# Side-chain swaps in a nanobody against a putative D-alanyl-D-alanine carboxypeptidase

The target is a putative D-alanyl-D-alanine carboxypeptidase from Prokaryotic dsDNA virus sp.

Target sequence: MPKRQAELEKLRDPFYSAIKWMIFLIEKEGLPLTVFETYRGADRQNYLKEKGLSNAGASQSPHNYGLAADFILDTDKCDVRKREWPEGSGVFYPDAWDYDSKEGKHAFIRLGEIAKSLGLVWGGDWKSLKDYPHVEMPEWRKNI

Starting nanobody, numbered sequentially along the chain: EVQLVESGGGLVQAGGSLRLSCVASGIDVETSLLAWYRQPPGNERDWVATIKKDTTMYADSVKGRFTVSRDNAKNTLYLQMNSLEPEDTATYYCWDFRSQIWGQGTLVTVSS

Here is the predicted structure of the unmutated complex.
Amino acid sequence: MPKRQAELEKLRDPFYSAIKWMIFLIEKEGLPLTVFETYRGADRQNYLKEKGLSNAGASQSPHNYGLAADFILDTDKCDVRKREWPEGSGVFYPDAWDYDSKEGKHAFIRLGEIAKSLGLVWGGDWKSLKDYPHVEMPEWRKNI
Amino acid sequence: EVQLVESGGGLVQAGGSLRLSCVASGIDVETSLLAWYRQPPGNERDWVATIKKDTTMYADSVKGRFTVSRDNAKNTLYLQMNSLEPEDTATYYCWDFRSQIWGQGTLVTVSS
Repeated sequence: MPKRQAELEKLRDPFYSAIKWMIFLIEKEGLPLTVFETYRGADRQNYLKEKGLSNAGASQSPHNYGLAADFILDTDKCDVRKREWPEGSGVFYPDAWDYDSKEGKHAFIRLGEIAKSLGLVWGGDWKSLKDYPHVEMPEWRKNI
Repeated sequence: EVQLVESGGGLVQAGGSLRLSCVASGIDVETSLLAWYRQPPGNERDWVATIKKDTTMYADSVKGRFTVSRDNAKNTLYLQMNSLEPEDTATYYCWDFRSQIWGQGTLVTVSS
């Protein structure tokens, strides 16, 4: 399985400094969010597409250029629904992607409002294939 | 329409000081989230500092040497650069986060 990266230093400016400021605001507001992924290499991008976890192949995602970041719920700090994983195992984990819980919905909506206040694009605003964790540089293809 | 115009760059000897200006129009520097960036020759733009209201953040490489300030009456953002090093040589830009607008930049050259 190709390695997931969450390092902020893999992000390109001015997106990097915007994400640092977002993290400051998230912490100041007390939102239960943490960075899940930043830069994504070609092998990992293709792996996620093959598994149905991304619609983009290598070089077709802003993650591949350090121009996107995903935030998920810090489930130690909020109430979320649990999800069985693997399916059928009888083993349940808190769902860090739970947009449908009260606290999860609030956190992701606030993520989106903060991102837009910084001139960024939030995946939760997309009309189809919504991606609530996802924040990206606007017009990122012009910046690669 | 947002416009940002940097000025104040030039040639300075190591250990010297320089103050850069960024005159803004179409936004209000008093309330805007603004940043200084720099692009060393042959490199990508690097973050220097960010300011909104009373809060500032600085890159580790400039902490204690650089100070961001503003003059709200002139709608101008400043970067005071002290104890300059040759590694500070770059084109300096101001940036408005909300509009995603850059200035055209001002060149700072620090000689040893």

All structures and binding outcomes here are computed predictions, and none is an experimental measurement.

## Step 1: F97->Y

The first swap, F97->Y, adds a hydroxyl to a ring in the binder's CDR3 that rests against target residues S17, A18 and L118. It is predicted to improve binding greatly, and the variant becomes the best design so far. Y97 keeps the packing of the phenylalanine and adds a hydrogen bond to S17. The gain probably comes from pairing with this polar side chain while preserving the ring's fit.

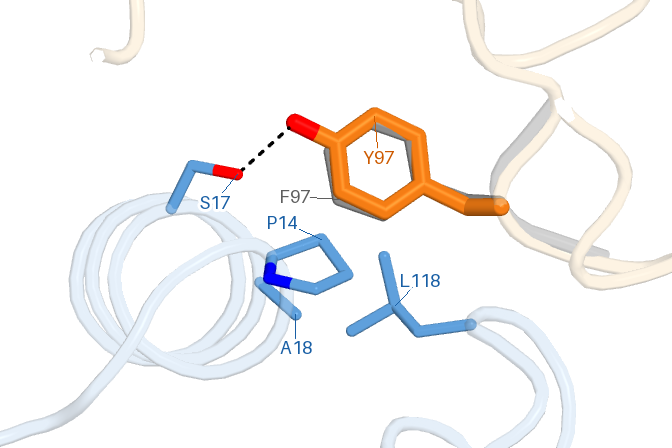
F97->Y near target P14, S17, A18 and L118, with the old side chain in gray, the new one in orange and target residues in blue. The close-ups each come from a single predicted structure, whose polar contacts are dashed; a bond that most other predictions lack is treated as absent in the text.

## Step 2: L33->I

In CDR1, L33 touches the target's W21 and L118, and L33->I replaces it with its isomer. The variant scores far below the best design so far and is dropped. No reliable bound arrangement emerges, so its contacts are unknown. Since size and hydrophobicity are conserved, the likely problem is the shape of the side chain.

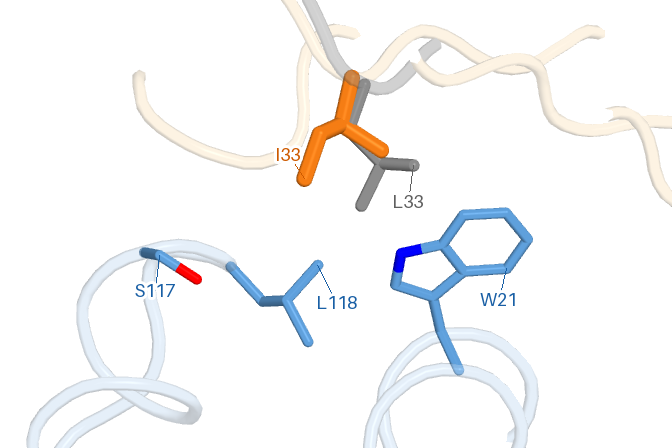
L33->I beside target W21, S117 and L118.

## Step 3: Y97->S

Y97->S keeps a hydroxyl but removes the ring from the binder residue that hydrogen bonds to target S17 and lies against S17, A18 and L118. The result is far inferior by the score, and Y97 stays. The nanobody can no longer be placed on the target with confidence. Together with step 1, this suggests that the hydroxyl helps when a ring positions it and supplies the surrounding packing.

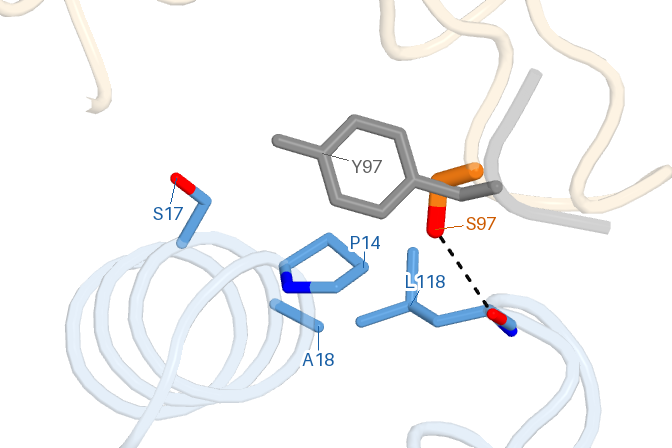
Y97->S with target P14, S17, A18 and L118.

## Step 4: T50->N

T50 in CDR2 sits against the target's W21, and T50->N exchanges its small branched side chain for an amide. This swap is predicted to impair binding severely and is not kept. N50 still touches W21, so the contacts do not explain the loss. One possibility is that a polar amide suits the indole ring less well than threonine's methyl group does.

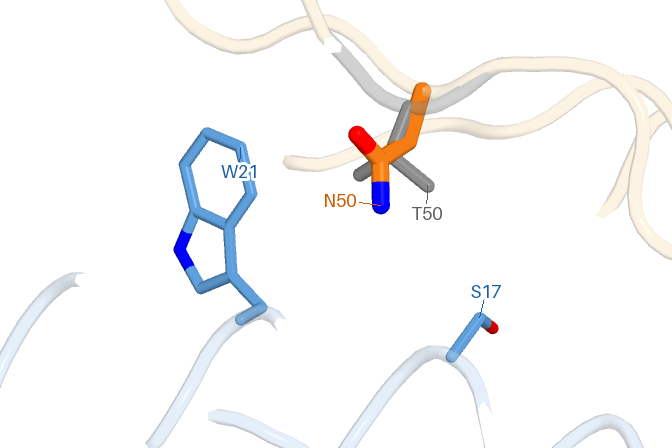
T50->N next to target S17 and W21.

## Step 5: T50->P

T50->P puts proline at the same binder position, again replacing the threonine that meets target W21. The variant scores below the best design so far, which keeps T50. P50 retains the W21 contact, but its neighbors shift. Binder W47 gains a contact with target Y16 and loses its backbone hydrogen bond to target D13. Binder Y97 reaches W21, while binder M57 leaves target F24. Proline's constrained backbone may distort the strand, at a cost that the new contacts do not repay.

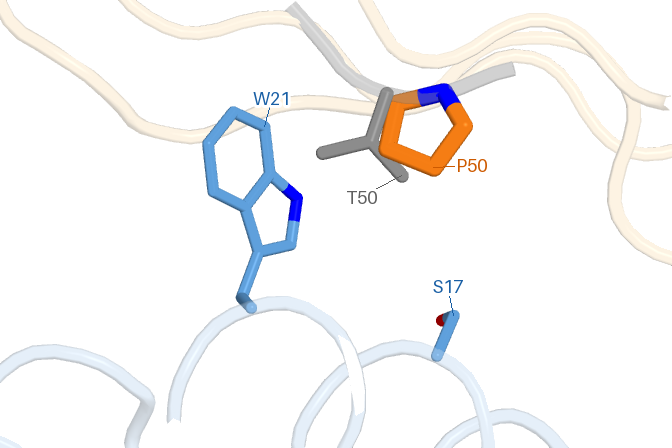
T50->P next to target S17 and W21.

## Step 6: K52->R

K52, also in CDR2, lies along the target's W21, and K52->R preserves its positive charge in a larger end group. The two designs score about the same, so K52 is retained. R52 touches W21 as lysine does and finds no new partner. Either long side chain can apparently cover this part of the ring.

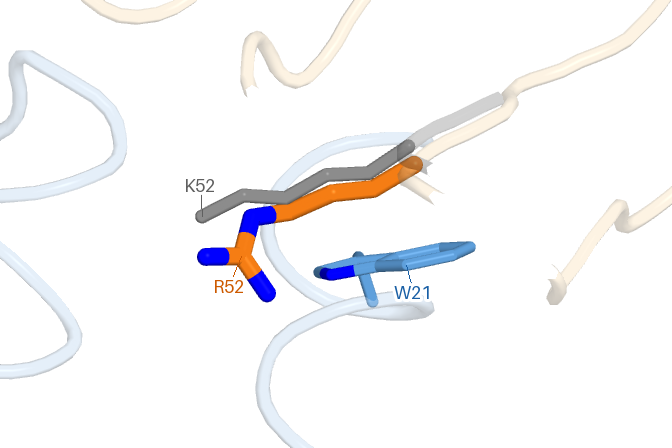
K52->R alongside target W21.

## Step 7: W95->K

In the best design so far, W95 of CDR3 contacts the target's P14 and M137. W95->K trades its broad ring for a flexible, charged chain. By the score the variant is far inferior, and it is discarded. The prediction gives no dependable picture of the complex. Aromatic rings stack well on proline, and lysine probably forfeits that fit while bringing a charge to a nonpolar patch.

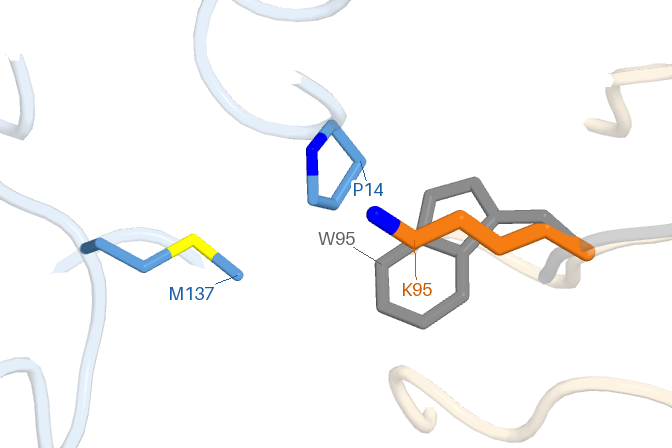
W95->K laid onto the earlier design's pose, with target P14 and M137.

## Step 8: T50->L

T50->L places a larger, purely hydrophobic side chain where the binder's threonine touches target W21. It scores far below the best design so far, and T50 stays. L50 contacts target K20 instead of W21. Binder W95 now meets target S17, and binder Y97 touches target P14 and hydrogen bonds to the backbone of L118. Meanwhile, the binder loses the packing of L33 against L118 and of Y37 against P14, along with W47's backbone hydrogen bond to D13. Such scattered changes suggest that leucine is too bulky and displaces the nanobody.

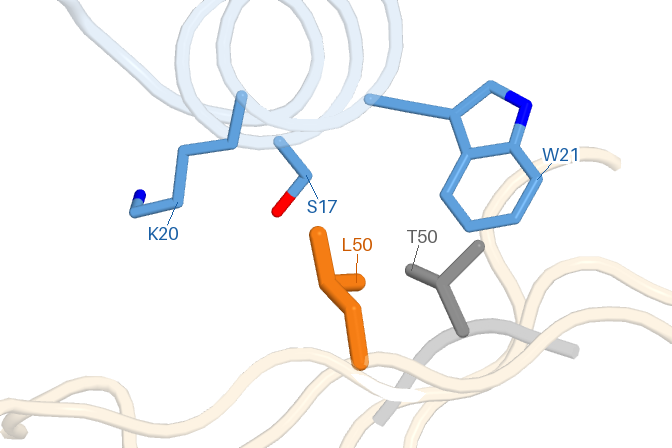
T50->L among target S17, K20 and W21.

## Step 9: T55->D

T55 in CDR2 rests on the target's W21 and F24, and T55->D gives it a negative charge. The variant is superior by the score and becomes the best design so far, carrying D55 with Y97. D55 keeps both aromatic contacts and forms a salt bridge with target K28. That charge pair, added without giving up the packing, is the likely source of the gain.

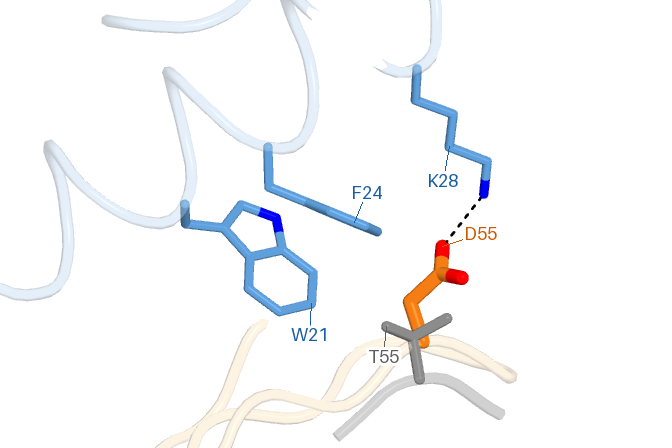
T55->D with target W21, F24 and K28.

## Step 10: L33->V

L33->V shortens the CDR1 side chain that contacts target W21 and L118. The swap is predicted to improve binding, and V33 is carried forward with D55 and Y97. Valine touches the same residues, so the contacts alone do not account for the gain. Valine and isoleucine both branch next to the backbone, which argues against branching alone as the problem in step 2. The site may favor a compact side chain and lack room for isoleucine's extra carbon.

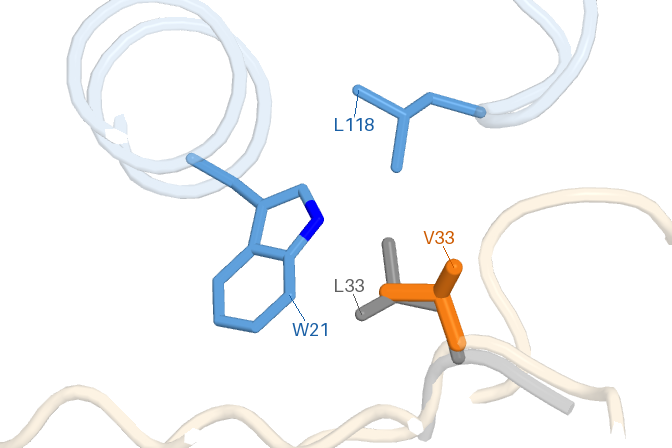
L33->V beside target W21 and L118.

## Step 11: D28->S

The binder's D28, in CDR1, has no lasting contact with the target, and D28->S removes its charge. Predicted binding is essentially unchanged, and the swap is not adopted. S28 also lacks a steady partner, which probably explains why the change matters so little.

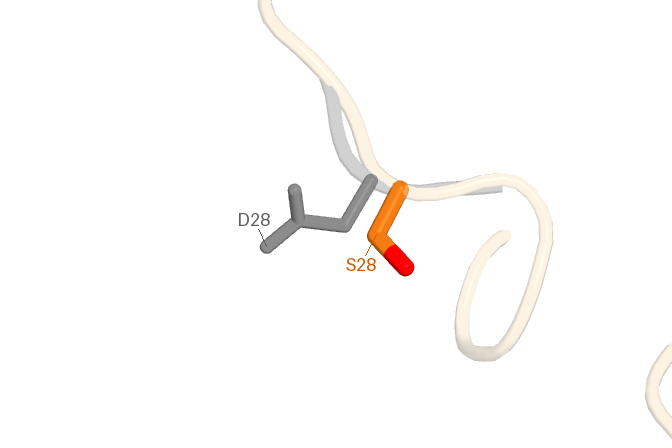
D28->S in the binder, with no target residue close enough to be drawn.

## Step 12: Q100->F

Q100 in CDR3 touches the target's P138, and Q100->F replaces its amide with an aromatic ring. The variant is inferior by the score, so Q100 remains. F100 spreads across target loop residues G119, M137 and P138, but this wider contact does not explain the decline. A polar side chain may suit the site better: in the starting design, Q100 hydrogen bonds to the backbone of target L118, which a phenyl ring cannot do.

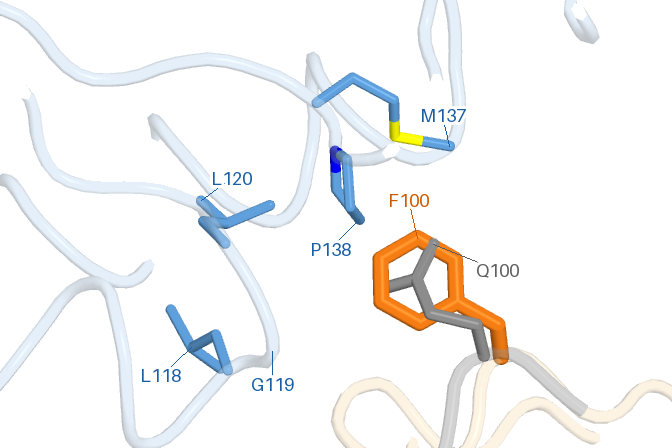
Q100->F with target L118, G119, L120, M137 and P138.

## Step 13: D55->K

D55->K reverses the charge of the binder residue that pairs with target K28 and lies against W21 and F24. The reversal is predicted to impair binding sharply, and D55 is kept. The variant's position on the target is too uncertain to assign contacts. Repulsion from K28 is a plausible cause and fits the order at this position, with aspartate above neutral threonine and lysine last.

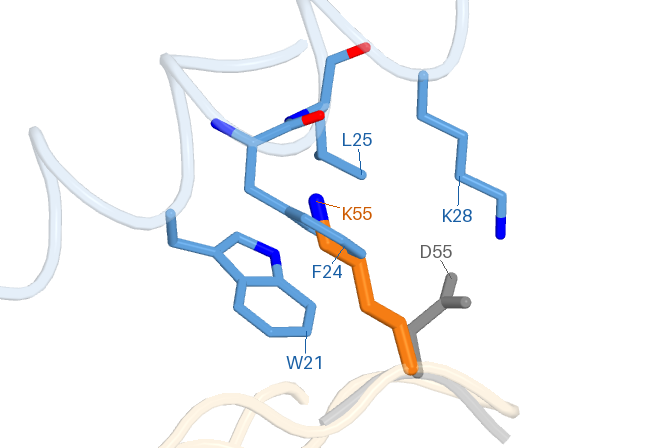
D55->K laid onto the earlier design's pose, with target W21, F24, L25 and K28.

## Step 14: M57->L

M57 in CDR2 spans the target's K20, W21 and F24, and M57->L substitutes a shorter, branched hydrophobic side chain. The variant scores roughly level with the best design so far, which retains M57. L57 holds on to K20 and W21 but no longer reaches F24. That contact appears to contribute little from this position.

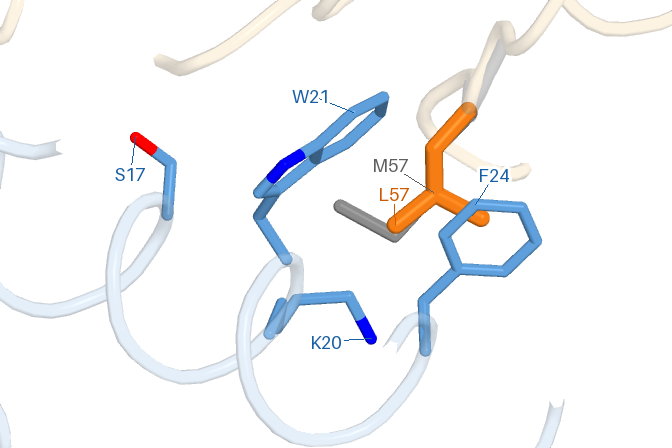
M57->L near target S17, K20, W21 and F24.

## Step 15: T50->L

T50->L is now made in a binder that contains V33 and D55, where T50 still touches target W21. The variant is far inferior by the score and is set aside. This time L50 stays against W21, but binder V33 loses its own contact with that ring. Although the details differ from step 8, both results suggest that extra bulk at position 50 disturbs neighboring packing.

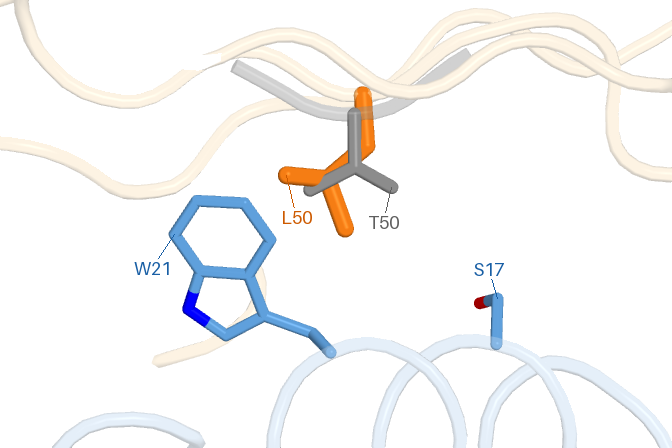
T50->L next to target S17 and W21.

## The design with L33->V, T55->D and F97->Y

The overall best design is the one from step 10. It scores far above the starting nanobody, and its interface is predicted with confidence.

Final sequence: EVQLVESGGGLVQAGGSLRLSCVASGIDVETSVLAWYRQPPGNERDWVATIKKDDTMYADSVKGRFTVSRDNAKNTLYLQMNSLEPEDTATYYCWDYRSQIWGQGTLVTVSS

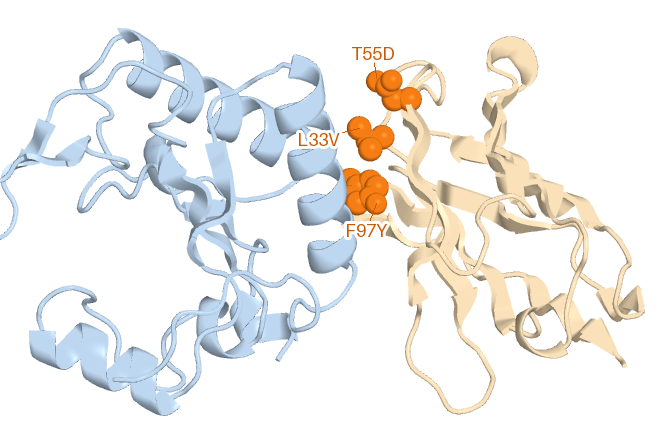
The whole final complex, with the target in pale blue, the binder in pale orange and the side chains from L33->V, T55->D and F97->Y as orange spheres.

## What the predictions favor

The modelled interface centers on the target helix that carries S17, K20, W21, F24 and K28. Binder positions 33, 50, 52, 55 and 57 gather around W21. The predictions favor compact branched side chains at two of them, valine at 33 and threonine at 50, and an acidic residue at 55 to pair with K28. The other two are more tolerant: lysine or arginine serves at 52, and methionine or leucine at 57.

In CDR3, the predictions favor tryptophan at 95 against target P14, and tyrosine at 97, where the ring covers target A18 and L118 and the hydroxyl can bond to S17. Binder framework residues also take part: Y37 hydrogen bonds to target D13 and S17, W47 lies against S17 and K20, and W102 meets P14. These residues, like binder R98 beside target S117, are never swapped, so their importance is untested.

The swaps to avoid, by these predictions, are isoleucine at 33, asparagine, proline or leucine at 50, lysine at 55, loss of the ring at 95 or 97, and phenylalanine in place of glutamine at 100. Touching more of the target does not by itself improve predicted binding. The favored swaps keep the existing packing while trimming a side chain or adding a well-placed hydrogen bond or salt bridge.